User: The target is an ArsR family transcriptional regulator: MSESVYKALADATRRRILKLLGERPMTAGEIAEKFSLAKSTLSGHFMVLKNADLIQEERRGATIVYSLNLSVVDETMAALMDLFKVGKSSSMEEPELS

The starting antibody Fv is: VH: QVQLQESGPGLVKPSETLSLTCTVSGFSVSDPLWHWVRQAPGKGLEWLGVILHGFFRQYNTPFTSRLTISVDTSKNQFSLKLSSVTAADTAVYYCARLWTAQKSHWGQGTLVTVSS VL: EIVLTQSPDFQSVTPKEKVTITCRASQSVGTHLHWYQQKPDQSPKLLIKHGSTLESGIPSRFSGSGSGTDFTLTINSLEAEDAATYYCQQDFTETVTFGQGTKLEIK

Backbone model:
Amino acid sequence: MSESVYKALADATRRRILKLLGERPMTAGEIAEKFSLAKSTLSGHFMVLKNADLIQEERRGATIVYSLNLSVVDETMAALMDLFKVGKSSSMEEPELS
Amino acid sequence: QVQLQESGPGLVKPSETLSLTCTVSGFSVSDPLWHWVRQAPGKGLEWLGVILHGFFRQYNTPFTSRLTISVDTSKNQFSLKLSSVTAADTAVYYCARLWTAQKSHWGQGTLVTVSS
Amino acid sequence: EIVLTQSPDFQSVTPKEKVTITCRASQSVGTHLHWYQQKPDQSPKLLIKHGSTLESGIPSRFSGSGSGTDFTLTINSLEAEDAATYYCQQDFTETVTFGQGTKLEIK
């Protein structure tokens, strides 16, 4: 997992933004309304998420919407599962407590 | 070793619901990103949608009103329902993992014909 | 929606020659573009991921290049078994799209 993705996921607001974008693409205004926050407060979070490639902008007519990057989501989820599944003690054959 | 196998009726009447199931072995269906893709006879690949169990579903825009993708963790399966089908929905339907840090995996595909 | 346009639609080629297939995206996809091979009556098979990374088990005569909007799949010495349809695919946004396909035949 890249350093920028780790940084992006370390903040609760950014994780909530990602969860919202999992429902559908949204404008900065739509996201701000869900949080009851000003767009300016969220702009730094969008920058960190964009730098991690977890989200990107898509032009739809006269508006710009943010959307998840499925490729990076897939890579990130696979890496996290590998991290937690690759505990080398999985080959232990008896309980540690007895 | 991951294997995916599509199953379901090969013939569906117009206006009815197309229903398919993908049985996953070698991986948990709760692992990330399971896709449905179809291919009309003689045509190219068309992505239908994706599910990340417990997190989100995303559908290709033309299908958002007709398509449902769901997971049955007890059977290690994920499923496709496409309502109100027409002859244009005749295709080979694939379940797949498109790519990962591991290998890409596709089912063998199942032809579904929409005909009265 | 990101549209992927492949070129050419069809190509008849001589064995051992170099083949180049292009994919142009309607907007930048960074390096989030992948190439598949599909032989008749078979499921698609991943060849190249992230523009240029060769999938395990794929012969080294296949290579990919490009980023942003312009991508190329190259077969450096065509073999008869490479007759197939080739697709580019992007997953840069929440939706996945495929190119329309490029069919390769052997002369």

Where do they meet?

Model: Binder residues carry H: for the heavy chain or L: for the light, target residues have no prefix, and numbering is sequential along each chain. The light chain's CDR3 loop makes backbone hydrogen bonds with L68, L70 and S71, while the heavy loops cover a helix bearing D74, E75, M77 and M81. All structures and binding effects here are computed predictions, not experimental measurements.

User: Each trial modifies the parent sequence, meaning the best design so far. What does L:F92Y do?

Model: Predicted affinity is about the same, so the substitution is not kept. This CDR-L3 ring rests against Q56, and tyrosine also reaches N69. Elsewhere, L:H50 gains a hydrogen bond to E75, while H:F56 loses contact with L68.

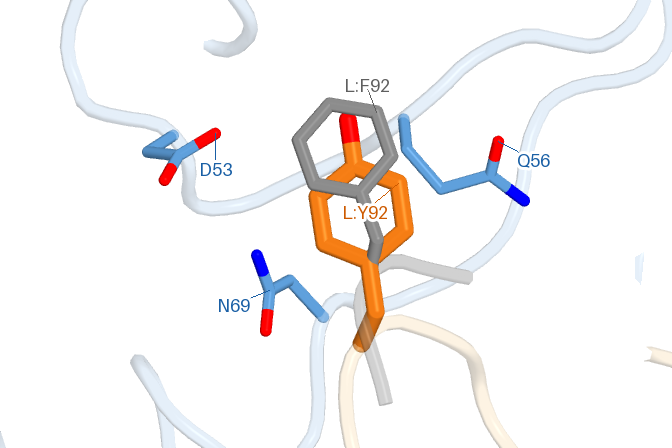
L:F92Y near Q56 and N69, with the old side chain gray, the new one orange and target residues blue. The close-ups each come from a single predicted structure, whose polar contacts are dashed; the text counts only contacts that most of the models share.

User: What about L:H34L with L:E94I?

Model: The pair is predicted to bind more weakly and is dropped. In the parent sequence, L:H34 in CDR-L1 only grazes S71, while L:E94 in CDR-L3 touches P25 and pairs backbones with L68. The variant cannot be placed reliably, and neither substitution can be singled out.

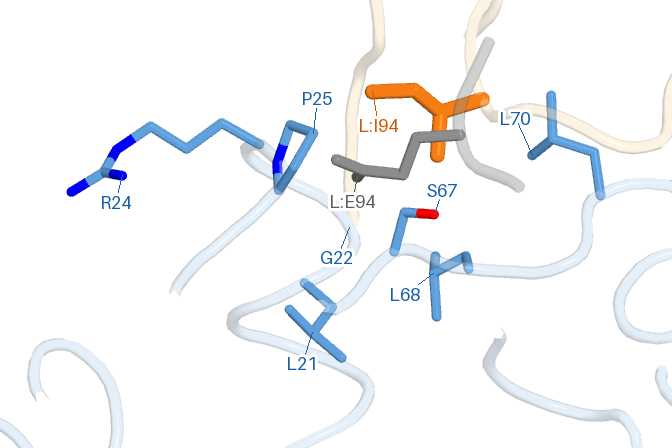
L:E94I near P25, S67 and L68.

User: And L:T93G?

Model: Predicted affinity falls, so threonine stays. Its backbone, in CDR-L3, hydrogen bonds with that of L70. Glycine could make the same bond but may loosen the loop, although there is no dependable structure of the variant to check.

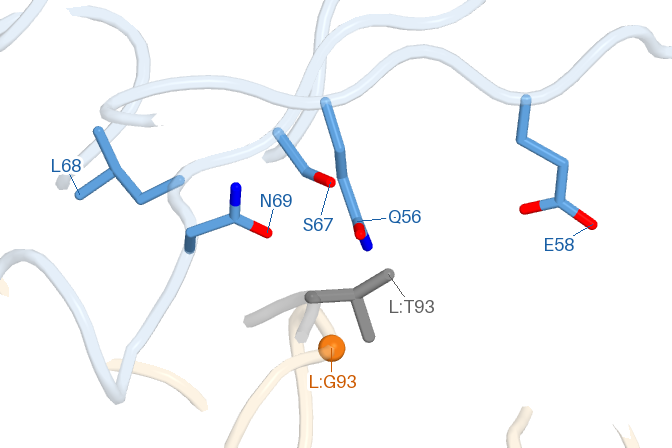
L:T93G near Q56, E58 and S67.

User: How does H:D31H fare?

Model: It is predicted to bind about as tightly and is not kept. In CDR-H1, aspartate touches M81 and forms a salt bridge with K85. Histidine keeps M81 and trades the bridge for contact with V86, as the binder shifts and H:F27 meets M81. These changes may offset each other.

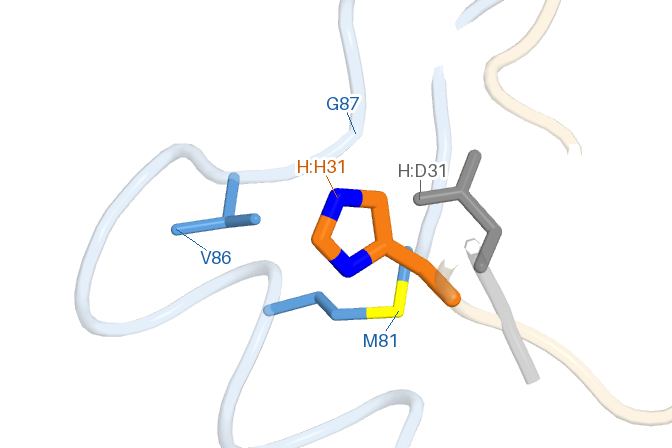
H:D31H near M81, V86 and G87.

User: What happens with H:L33N?

Model: The variant is predicted to bind more weakly, so leucine remains. This CDR-H1 residue lies against D74. No trustworthy arrangement emerges with asparagine, which suggests that leucine's nonpolar bulk is useful even beside an acid.

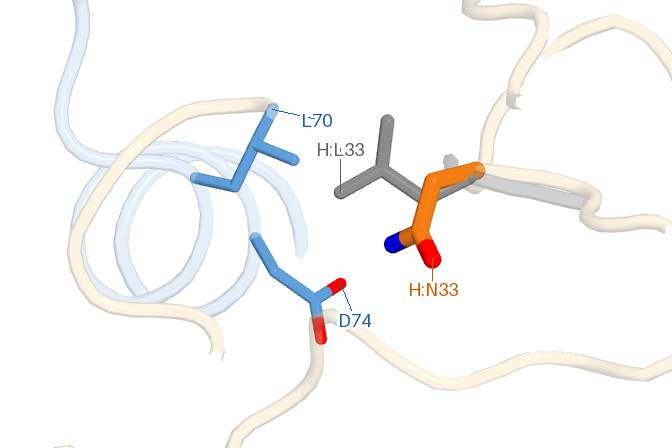
H:L33N near L70 and D74.

User: And H:D31N?

Model: Predicted affinity holds level, and the parent sequence stands. Asparagine resembles aspartate without the charge, keeping the M81 contact and losing the K85 salt bridge. As with histidine, that bridge appears dispensable.

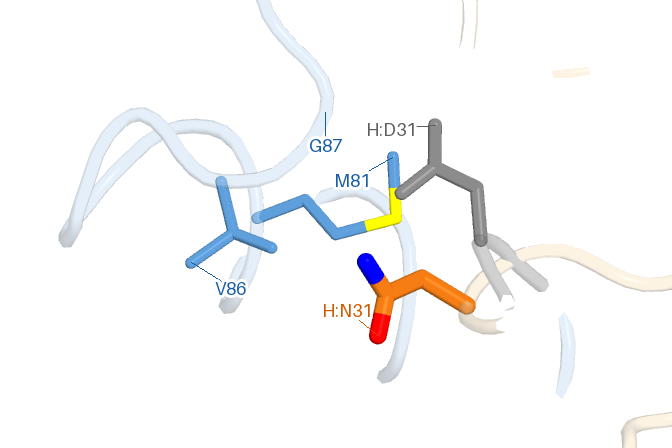
H:D31N near M81, V86 and G87.

User: What do H:F56H and H:Q58N do together?

Model: They lower predicted affinity, and neither is kept. In CDR-H2, H:F56 nestles among G22, L68, L70 and V73, while H:Q58 only brushes E23. A more polar ring may suit that greasy patch poorly, but the variant's placement is uncertain and either substitution could be responsible.

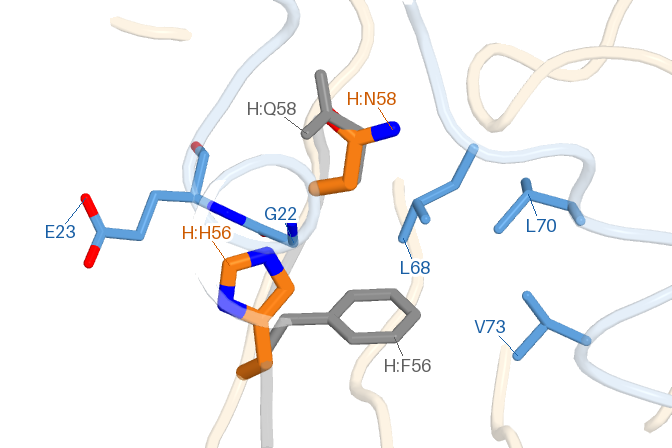
H:F56H and H:Q58N near G22, E23, L68, L70 and V73.

User: How about H:L33R?

Model: Predicted affinity falls, and leucine again stays. Arginine could in principle turn the D74 contact into a salt bridge, but no convincing complex emerges. Together with asparagine, it suggests that this position prefers a nonpolar side chain.

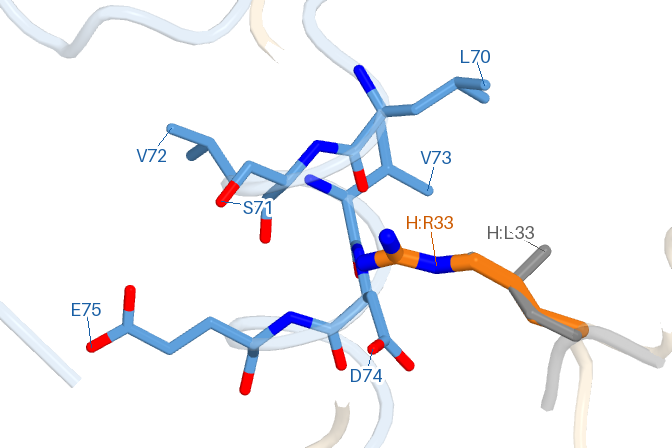
H:L33R near L70, S71 and D74.

User: What does H:W99S do?

Model: This variant is predicted to bind more tightly and becomes the parent sequence. The CDR-H3 tryptophan leans on S71 and E75, whereas serine hydrogen bonds to D74. Nearby, H:A101 now meets E75 and H:Q102 meets A78. Exchanging the rigid ring for a polar partner to D74 plausibly lets the loop settle along the helix.

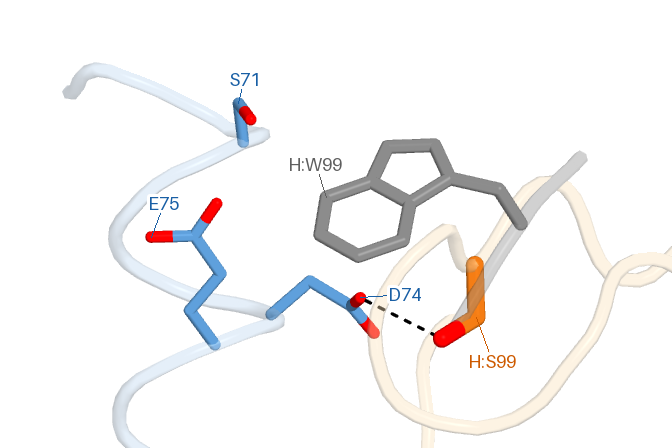
H:W99S near S71, D74 and E75.

User: What does L:F92Y do in this background?

Model: Predicted affinity is again essentially unchanged, so phenylalanine stays. Both rings sit against Q56, and the added hydroxyl finds no steady partner.

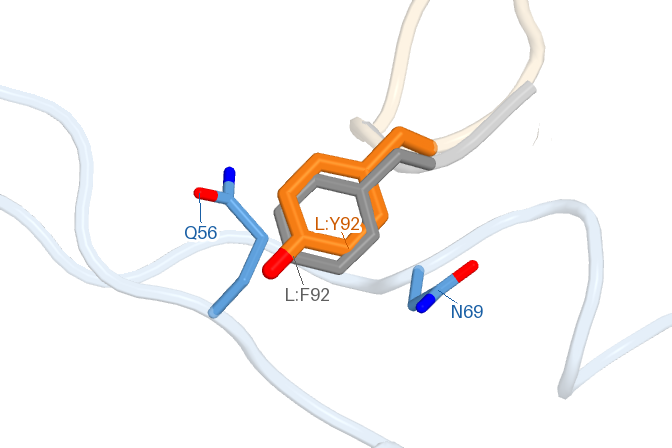
L:F92Y near Q56 and N69.

User: And H:F55I?

Model: There is no clear change in predicted binding, and it is not carried forward. Neither side chain at this CDR-H2 position makes a lasting target contact, which fits the neutral result.

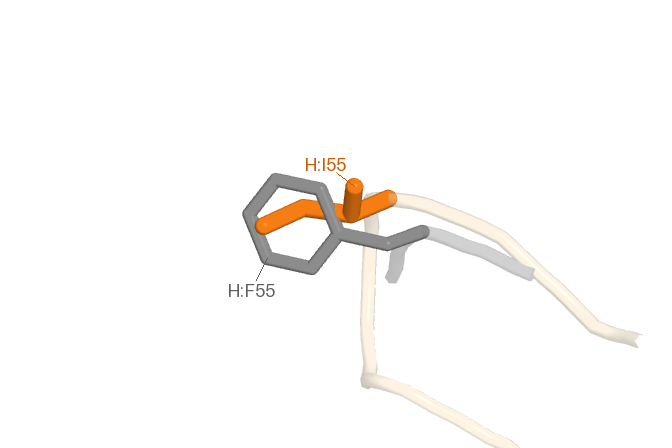
H:F55I, with no target residue close enough to be drawn.

User: What comes of H:A101H?

Model: Predicted affinity stays about level, so alanine remains. Histidine preserves this CDR-H3 position's contact with E75 and adds hydrogen bonds to the side chain and backbone of S71. They may merely repay the cost of taking polar groups out of water.

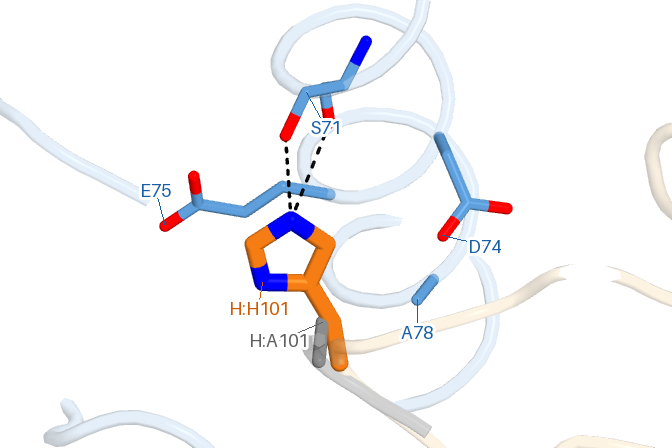
H:A101H near S71, D74 and E75.

User: And H:A101S?

Model: It too is predicted to bind much like the parent sequence and is set aside. Serine still touches E75 and adds a hydrogen bond to D74, so an extra bond need not bring a predicted gain.

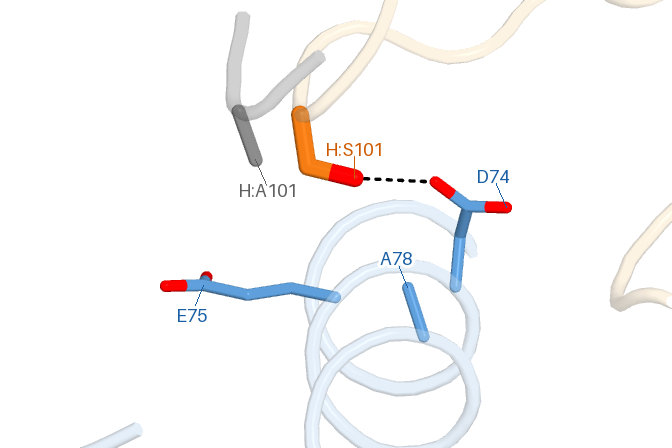
H:A101S near D74, E75 and A78.

User: What about H:D31M with H:S99R?

Model: The pair leaves predicted affinity about where it is, and neither is kept. Methionine touches M81, as aspartate does. Arginine replaces serine's hydrogen bond to D74 with a salt bridge and also bonds to S71. Small size may therefore not be essential at H:99, though the substitutions could mask each other.

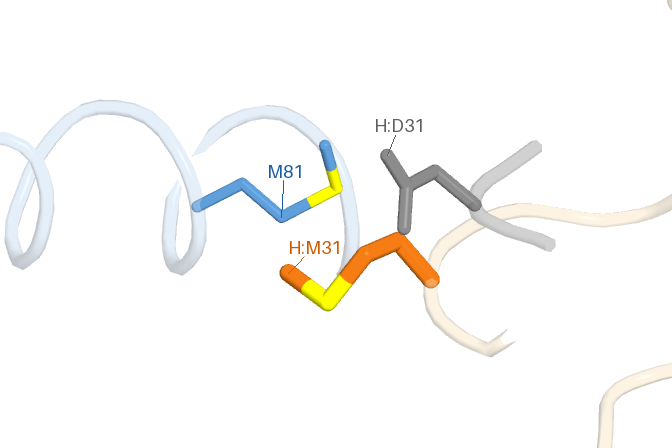
H:D31M near M81.

User: How does L:E94S fare?

Model: Predicted affinity rises sharply, and the substitution joins the parent sequence. Glutamate touches P25 and S67, hydrogen bonding to the latter. Serine gives up those contacts, keeps the backbone pairing with L68 and fits against that leucine. L:Q27 gains a hydrogen bond to the E57 backbone, while L:T93 loses its backbone bond with L70. A short, uncharged side chain may let CDR-L3 sit more comfortably along the target strand.

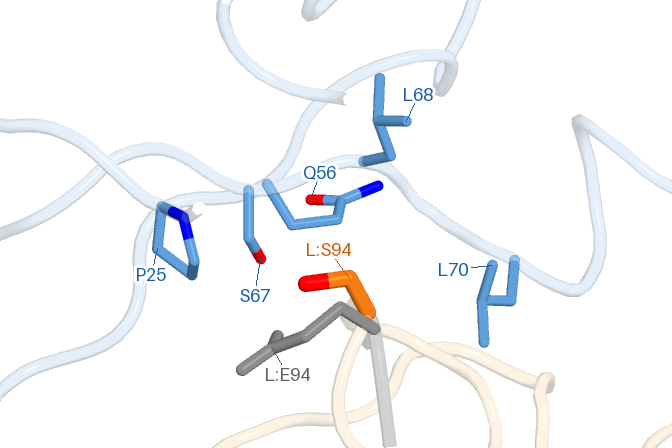
L:E94S near P25, S67, L68 and L70.

User: What happens with H:F56V and L:F92Y together?

Model: The combination is predicted to bind more tightly, and both are carried forward. Valine only skims G22, L68 and L70, where phenylalanine makes full contact, but H:F55 now reaches L18 and the H:G54 backbone hydrogen bonds to K19. The smaller residue may let CDR-H2 reseat. Tyrosine keeps its ring against Q56 and adds a hydrogen bond to it. Although L:F92Y is neutral in earlier backgrounds, no trial separates the two in this one, so the gain belongs to the pair.

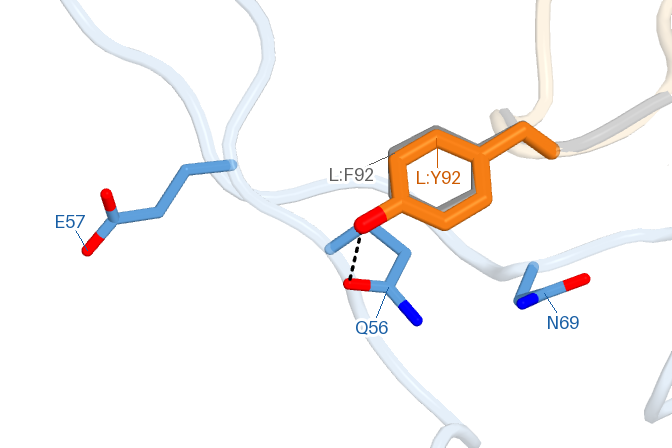
L:F92Y near Q56, E57 and N69.

User: What does L:T93G do in this parent sequence?

Model: Predicted affinity falls, so threonine is retained. It makes only glancing contacts around Q56, E58 and S67 through L70, and glycine actually restores the backbone bond with L70. However, hydrogen bonds from L:Y92 to Q56, the L:S94 backbone to S67 and the L:E1 backbone to E58 disappear. Threonine probably holds the loop in a shape that serves its neighbors.

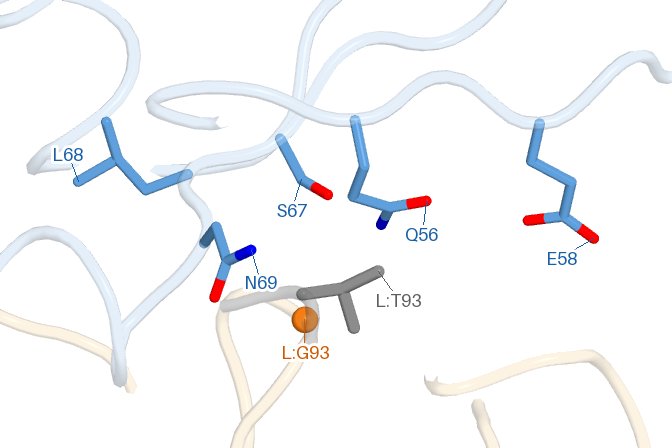
L:T93G near Q56, E58, S67 and L68.

User: And L:H32A?

Model: Predicted affinity rises, and the substitution is kept. The CDR-L1 histidine presses against S71 and hydrogen bonds to it, whereas alanine hardly reaches it. Meanwhile, H:L33 gains contact with L70, and L:T93 with S67. Removing the ring may allow a closer overall fit that outweighs the lost bond.

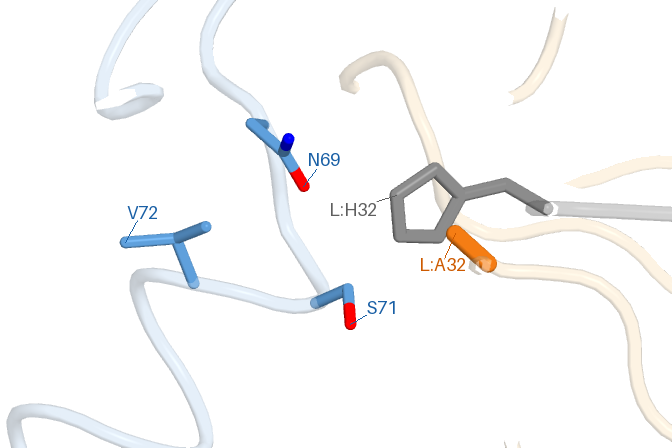
L:H32A near N69, S71 and V72.

User: Which design ranks best overall?

Model: The one carrying H:F56V, H:W99S, L:H32A, L:F92Y and L:E94S is predicted to bind far more tightly than the start, with a confidently modelled interface.

Its sequence is: VH: QVQLQESGPGLVKPSETLSLTCTVSGFSVSDPLWHWVRQAPGKGLEWLGVILHGFVRQYNTPFTSRLTISVDTSKNQFSLKLSSVTAADTAVYYCARLSTAQKSHWGQGTLVTVSS VL: EIVLTQSPDFQSVTPKEKVTITCRASQSVGTALHWYQQKPDQSPKLLIKHGSTLESGIPSRFSGSGSGTDFTLTINSLEAEDAATYYCQQDYTSTVTFGQGTKLEIK

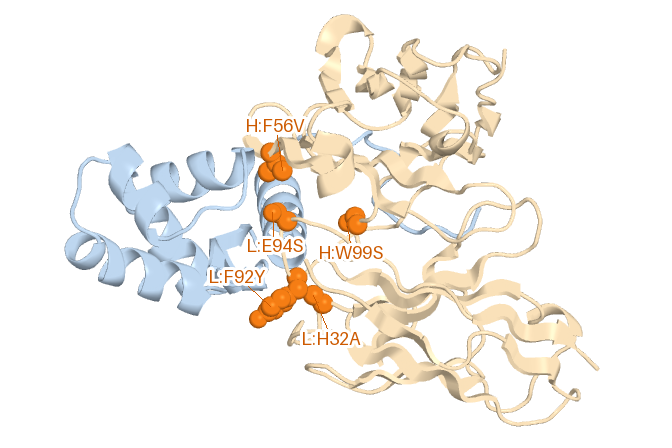
The whole final complex, with the target pale blue, the binder pale orange and side chains that differ from the start as orange spheres.

User: What does this target want from a binder?

Model: The predictions favor a CDR-L3 that lies along S67 through S71, with L:D91 and L:S94 supplying backbone hydrogen bonds. Small, neutral serine is strongly preferred to glutamate at L:94, threonine at L:93 appears to support the loop, and an aromatic ring at L:92 covers Q56. Beside S71, alanine at L:32 does better than histidine.

Along the helix, they favor a hydrogen bond donor for D74 at H:99, such as serine, and nonpolar leucine at H:33 against L70 and D74. H:31 and H:101 tolerate several side chains without a clear gain. In CDR-H2, valine at H:56 is favored in combination with L:Y92, and H:F55 ends up covering L18, K19, G22 and L68.

The predictions argue against tryptophan at H:99, asparagine or arginine at H:33, and glycine at L:93, as well as the pairs L:H34L with L:E94I and H:F56H with H:Q58N. Overall, they seem to reward side chains that let whole loops fit the target more than those that simply add a hydrogen bond.